# Shaping a nanobody against a Moraxella lysozyme inhibitor domain

The target is a C-type lysozyme inhibitor domain-containing protein from Moraxella lincolnii. The site lies mostly on its beta strands, with contributions from nearby loops and a helix.

Target sequence: MKNLTKLIIATPAVALLAACATTPPVATTVGQIESFTCENDANVNAQYATNGDWANLTITMPELGLDNQAVTLKNAVTASGMRFVNDTNPNSTYEWHTKGDIGILSIVATDGNEYSVSCQK

Starting nanobody: EVQLVESGGGLVQPGGSLRLSCAASGVTFSDYLMGWFRQAPGKGREFVATHSVRYGTVRTNYADSVKGRFTISRDNAGNSVYLQMNSLRAEDTAVYYCLFLLWVRLPPPDLYIYWGQGTQVTVSS

All structures and binding effects described here are predicted by computer, and none has been measured at the bench. Residues are numbered sequentially along each chain, without an antibody numbering scheme.

At the start, the nanobody's third binding loop, CDR3, covers target I102 and I104 and reaches the target loop T78 to S80. CDR2 meets target E63, E114 and S116, while the framework touches target E39 and Q120. Each step edits the working design, meaning the best nanobody so far, and is compared with it.

## CDR3 beside target H97, K99 and I104

Step 1 is L111K. In CDR3, the leucine rests against target H97, K99 and I104, and its backbone hydrogen-bonds to K99. The variant is a poorer predicted binder, with no dependable pose on the target. A plausible reason is that lysine puts a positive charge beside target K99 while giving up a branched, greasy side chain.

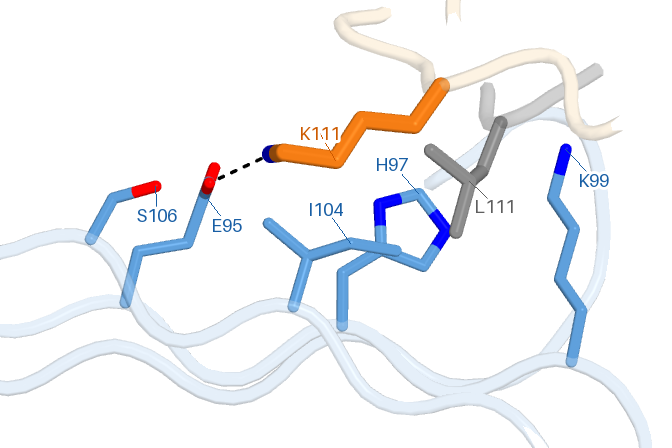
Binder edit L111K, with the old side chain in gray, the new one in orange and target E95, H97, K99, I104 and S106 in blue. Each close-up shows one of several predicted models, with close polar atoms joined by dashes; the text counts only contacts that most of the models share.

Step 2 pairs W103F with L111D. Both original CDR3 residues touch target I104. This too is a poorer predicted binder, and its placement is too uncertain to give contacts. Burying a charged aspartate where leucine sat could be costly, though this step cannot separate the two edits.

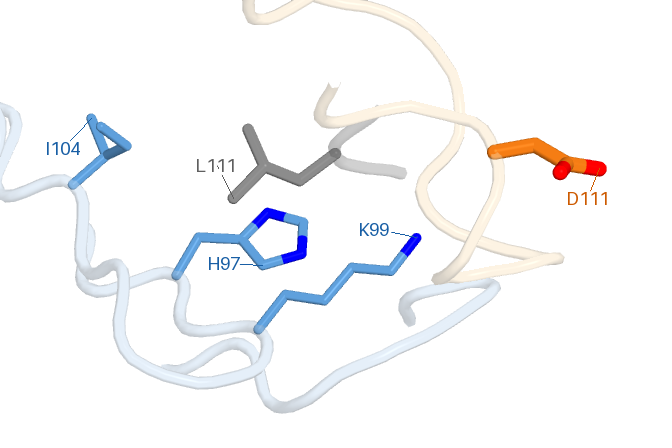
L111D near target H97, K99 and I104, with the variant overlaid on the earlier design's pose.

Step 3 combines D110E and L111S. Next door to the leucine, binder D110 lies against target A79 and hydrogen-bonds to both the side chain and backbone of S80. The result is a poorer predicted binder that cannot be placed reliably. Glutamate may be too long for those bonds, serine too small for the leucine's space, or both.

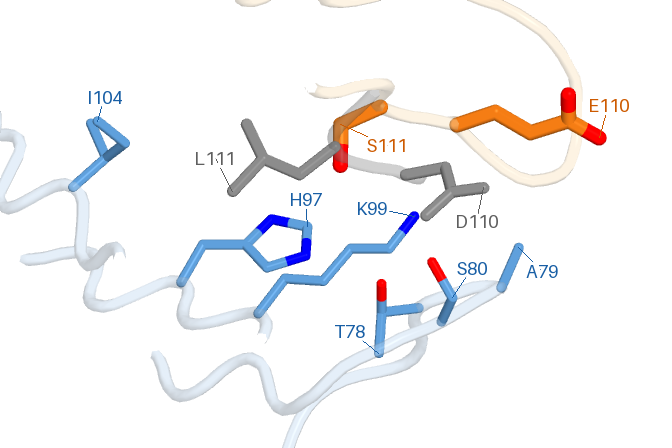
D110E and L111S superimposed on the earlier pose, with target T78, A79, S80, H97, K99 and I104.

Step 4 tries L111F with R59D. The CDR2 arginine forms a salt bridge with target E63 and a hydrogen bond to the backbone of target S116. Together the edits make a poorer predicted binder, again without a clear pose. Aspartate could repel E63, and phenylalanine, although hydrophobic, may be the wrong shape to replace leucine.

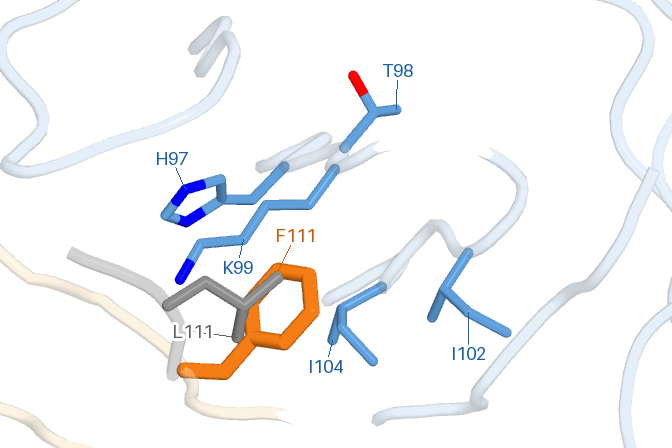
L111F among target H97, T98, K99, I102 and I104.

Step 5 joins L111N to T50N, which replaces a CDR2 threonine that only grazes target E39. Once more the variant is a poorer predicted binder with an unresolved pose, so the starting nanobody remains the working design. The five replacements together suggest that position 111 suits an aliphatic side chain of leucine's size, although only L111K tests that position alone.

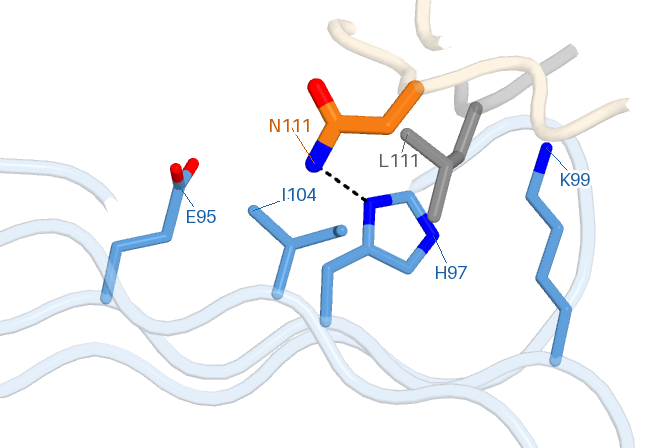
L111N alongside target E95, H97, K99 and I104.

## CDR2 and CDR3 across the strands and the S80 loop

Step 6 makes S52T and W103F. The CDR2 serine has no lasting contact with the target, while the tryptophan leans on target I104. This is a better predicted binder, and it becomes the working design.

Binder F103 keeps the I104 contact, T52 brushes target E39, and framework R45 now meets target Q120. A smaller aromatic ring appears sufficient over the isoleucine, but neither edit can take sole credit. The result also points toward L111D as the trouble in step 2.

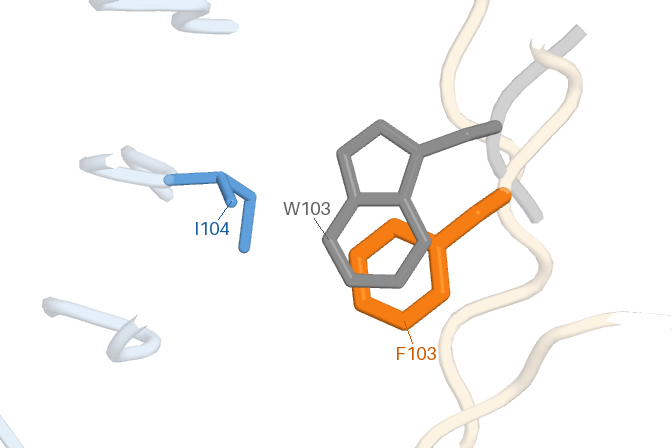
W103F next to target I104.

Step 7 introduces T57S and D110P. T57 in CDR2 makes no regular target contact, whereas D110 touches target A79 and hydrogen-bonds to S80. The pair yields a much poorer predicted binder, with no trustworthy pose. Proline is the natural suspect, since it cannot reproduce the aspartate's side-chain hydrogen bonding and it restricts the loop's backbone.

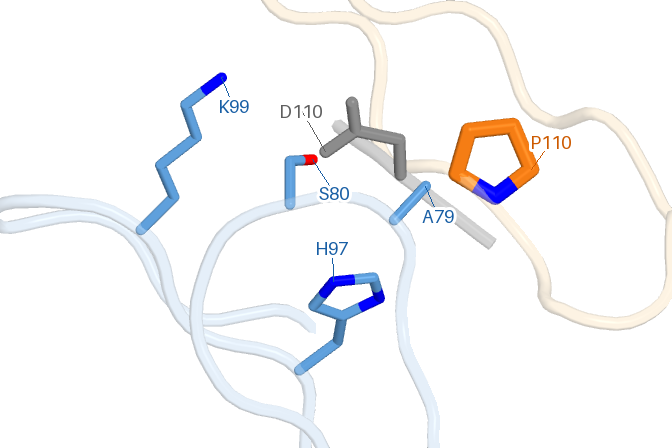
D110P with target A79, S80, H97 and K99.

Step 8 is Y112V, at a CDR3 tyrosine that only skims target K99. This single edit gives a much better predicted binder and is carried forward.

Valine hardly touches K99 either, and the differences appear elsewhere. Binder T52 gains hydrogen bonds to target E39 and S118, while binder T50 loses its bond to E39. Framework F47 trades target E39 for Q120, which binder R45 releases. The smaller, beta-branched residue may let CDR3 settle differently, adjusting how the whole nanobody sits.

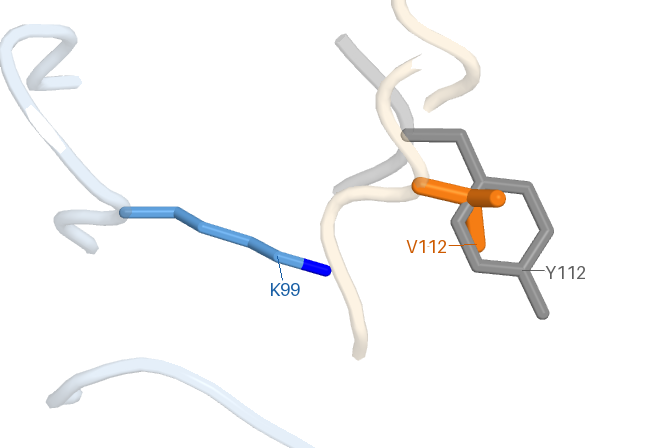
Y112V beside target K99.

## CDR1 and the margins of the interface

Step 9 makes F29S in CDR1, where the phenylalanine has no consistent target contact. The variant is a poorer predicted binder and is set aside. Serine makes no regular contact either, yet binder T52 loses its bond to target S118, and framework N61 loses its hold on target T37 and C38. Phenylalanine here commonly packs into a nanobody's own core, so its removal may unsettle the binding surface.

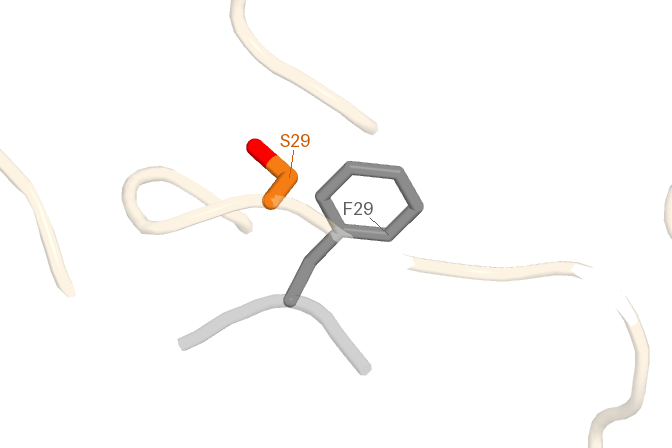
F29S on the binder, with no target residue near enough to draw.

Step 10 brings V53T in CDR2 and P108V in CDR3. The valine does not engage the target, and the proline sits against target T78 and A79. A better predicted binder results, so both edits join the working design. Binder T53 still has no regular partner, and V108 touches the same residues as the proline. The contacts do not explain the gain or show which edit supplies it.

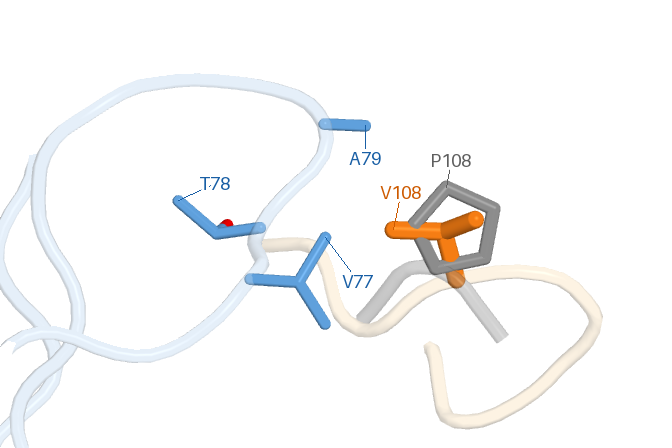
P108V by target V77, T78 and A79.

Step 11 is L33S, changing a CDR1 leucine in only faint contact with target S118 and Q120. It produces a much poorer predicted binder and is dropped. Serine loses even that contact, binder Y55 parts from target S116, and binder L101 from target I102, although framework F37 picks up target Q120. The leucine probably supports neighbouring binder loops, a job that a small polar residue would do badly.

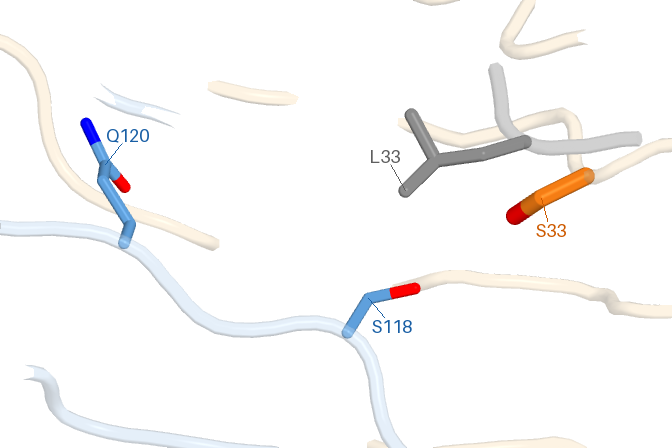
L33S with target S118 and Q120.

## CDR2 along the target's strands

Step 12 tests T57S alone, at the threonine that still lacks a regular target partner. The variant is neither a better nor a poorer predicted binder to any clear degree, and the working design keeps threonine. Serine adds no contact, so the lost methyl group seems unimportant. This strengthens the case against D110P in step 7, though the working design has changed since then.

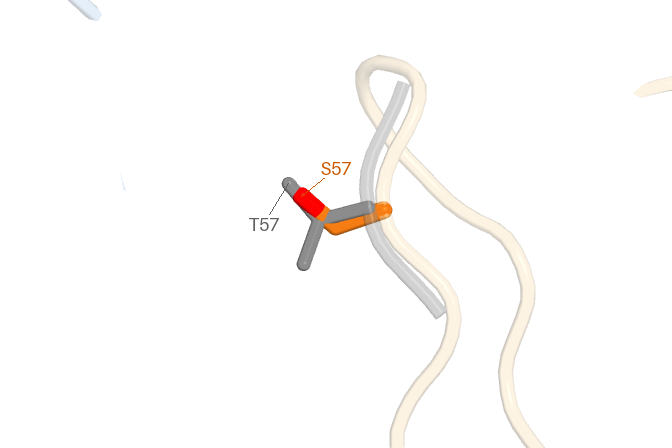
T57S on the binder, with no target residue within drawing distance.

Step 13 makes R54L. In the working design, this CDR2 arginine hydrogen-bonds to target S106 and S116. With leucine, the nanobody is a much poorer predicted binder, so arginine stays. L54 manages only a glancing contact with S116. The two serine hydroxyls appear to favor a long hydrogen-bond donor, and leucine has neither the reach nor the polar groups.

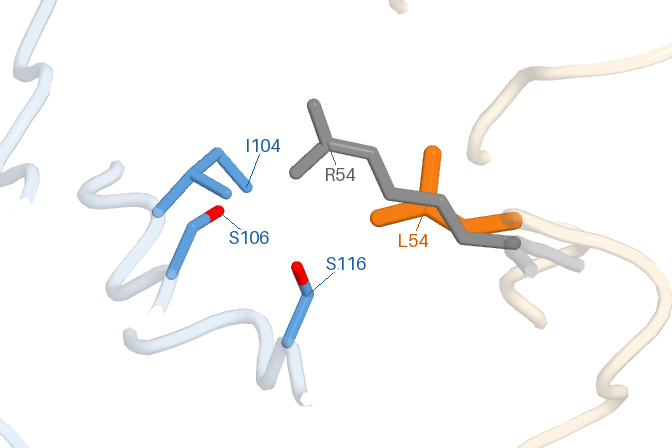
R54L near target I104, S106 and S116.

Step 14 couples Y55G with I113L. The CDR2 tyrosine lies along target E114, Y115 and S116, and the CDR3 isoleucine touches target K99. The outcome is a poorer predicted binder, and neither edit is kept.

Binder L113 preserves the K99 contact, but G55 loses the tyrosine's partners and binder R54 loses its bonds to both serines. New contacts, binder F37 with target Q120 and a salt bridge from binder R105 to target E114, do not compensate. The missing ring is the likelier cause, as it may both cover the strand and steady R54.

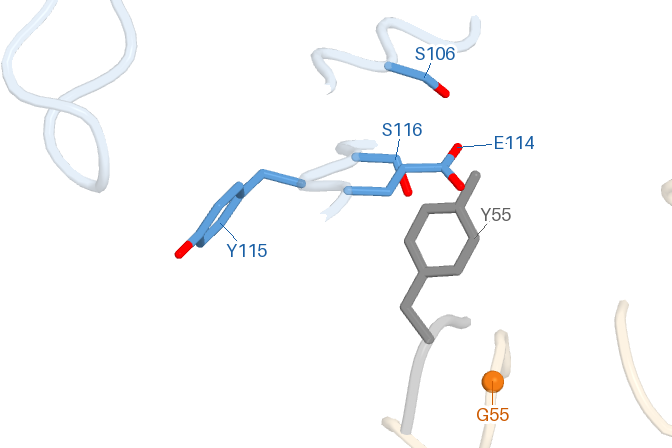
Y55G with target S106, E114, Y115 and S116.

Step 15 applies T52L and F103T. The threonine hydrogen-bonds to target E39 and S118, while the phenylalanine covers target I104. This variant is a much poorer predicted binder and goes no further.

Binder L52 rests on target E39 and V117 without those bonds, T103 loses I104, and binder Y55 leaves target S116. Meanwhile binder L33 meets target S118, and binder R54 and R105 form salt bridges with target E114 and E95, respectively. Either edit could be responsible, since one puts a greasy residue at a polar spot and the other does the reverse.

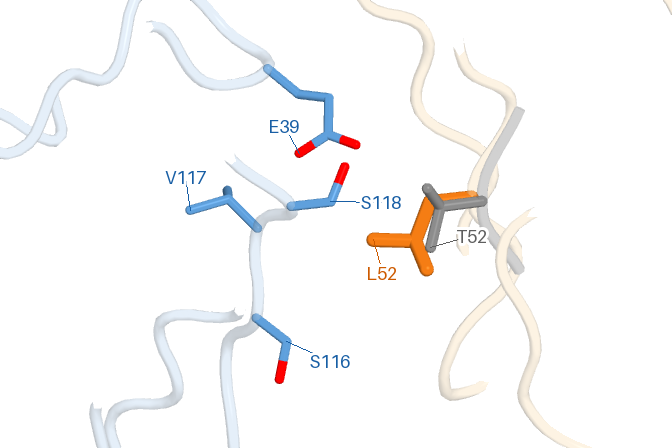
T52L among target E39, S116, V117 and S118.

## The CDR3 turn at target T78 and A79

Step 16 combines R59D and P109N. The arginine touches target E39 and N40 and forms the salt bridge with E63. The proline rests on target R83, and its backbone hydrogen-bonds to target T78 and A79. The edits make a much poorer predicted binder and are discarded.

Binder N109 retains the proline's contacts, but D59 disengages and the pose shifts. Binder T52 loses its hydrogen bonds, binder T50 and F47 return to target E39, and binder F37 replaces F47 at target Q120. Repulsion between aspartate and the acidic target residues E39 and E63 is a likely explanation, although losing proline's rigidity may contribute.

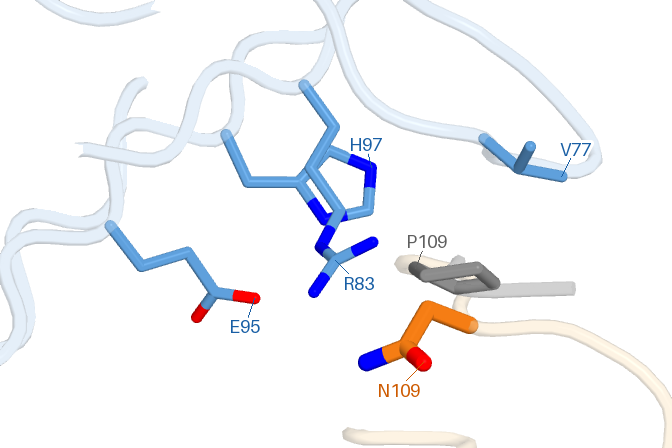
P109N with target V77, R83, E95 and H97.

Step 17 makes P109Y and D110E. Between them, the proline and aspartate hold target T78, A79, S80 and R83. What emerges is a much poorer predicted binder with no reliable pose, leaving the working design unchanged. Tyrosine may crowd the turn, and glutamate may overshoot S80. As in step 3, D110E has a companion edit, so its own effect is uncertain.

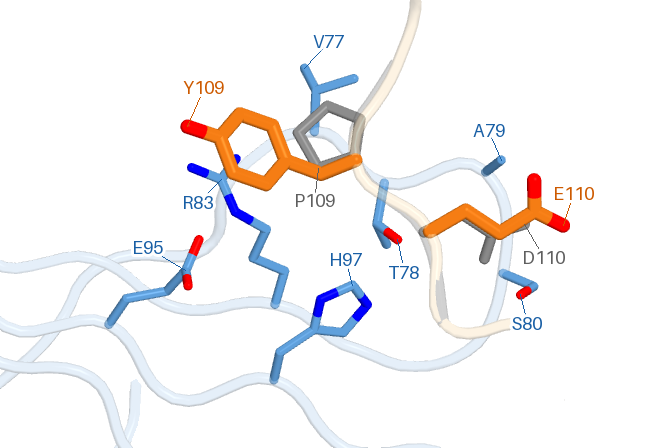
P109Y and D110E near target V77, T78, A79, S80 and R83.

## The interface as a whole

The best design is the one from step 10, carrying S52T, V53T, W103F, P108V and Y112V. It is a much better predicted binder than the starting nanobody, and its interface is modelled with confidence.

Final sequence: EVQLVESGGGLVQPGGSLRLSCAASGVTFSDYLMGWFRQAPGKGREFVATHTTRYGTVRTNYADSVKGRFTISRDNAGNSVYLQMNSLRAEDTAVYYCLFLLFVRLPVPDLVIYWGQGTQVTVSS

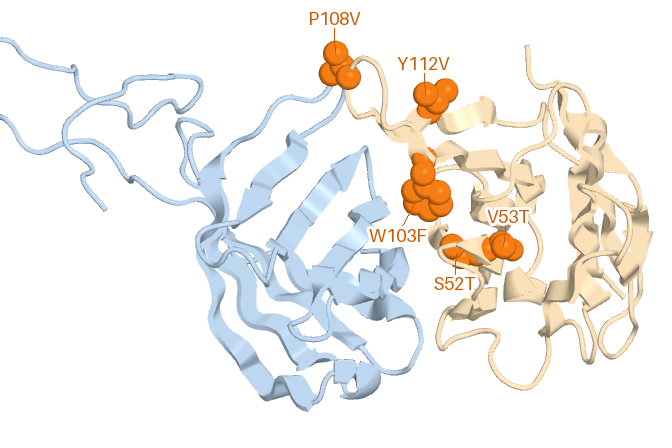
The final complex, with the target in pale blue, the binder in pale orange and side chains that differ from the start as orange spheres.

In CDR3, the predictions favor hydrophobic cover for the target's isoleucines: binder L99 and L101 on I102, and an aromatic ring at 103 on I104. Binder L111 fills the space by target H97, T98, K99 and I104. At the neighbouring target loop, they favor binder V108 for packing, P109 for backbone hydrogen bonds and the short acidic D110 for bonding to target S80.

In CDR2, the favored chemistry is more polar. A small hydroxyl side chain at 52 links target E39 and S118, and arginine at 54 reaches target S106 and S116. Tyrosine at 55 lies along the strand, while arginine at 59 complements target E63. Framework F37, F47 and N61 extend the contact surface. Binder positions with little direct contact also matter, with the predictions preferring hydrophobic F29 and L33 to serine, and valine to tyrosine at 112.

The predictions argue against a charged or small polar residue at 111, proline at 110, an acid at 59, leucine at 52 or 54, and removal of the rings at 55 and 103. Several of these cautions rest on paired edits, but they share a pattern: the better predicted binders keep the target's isoleucines covered and give its serines and glutamates polar partners of suitable length and charge.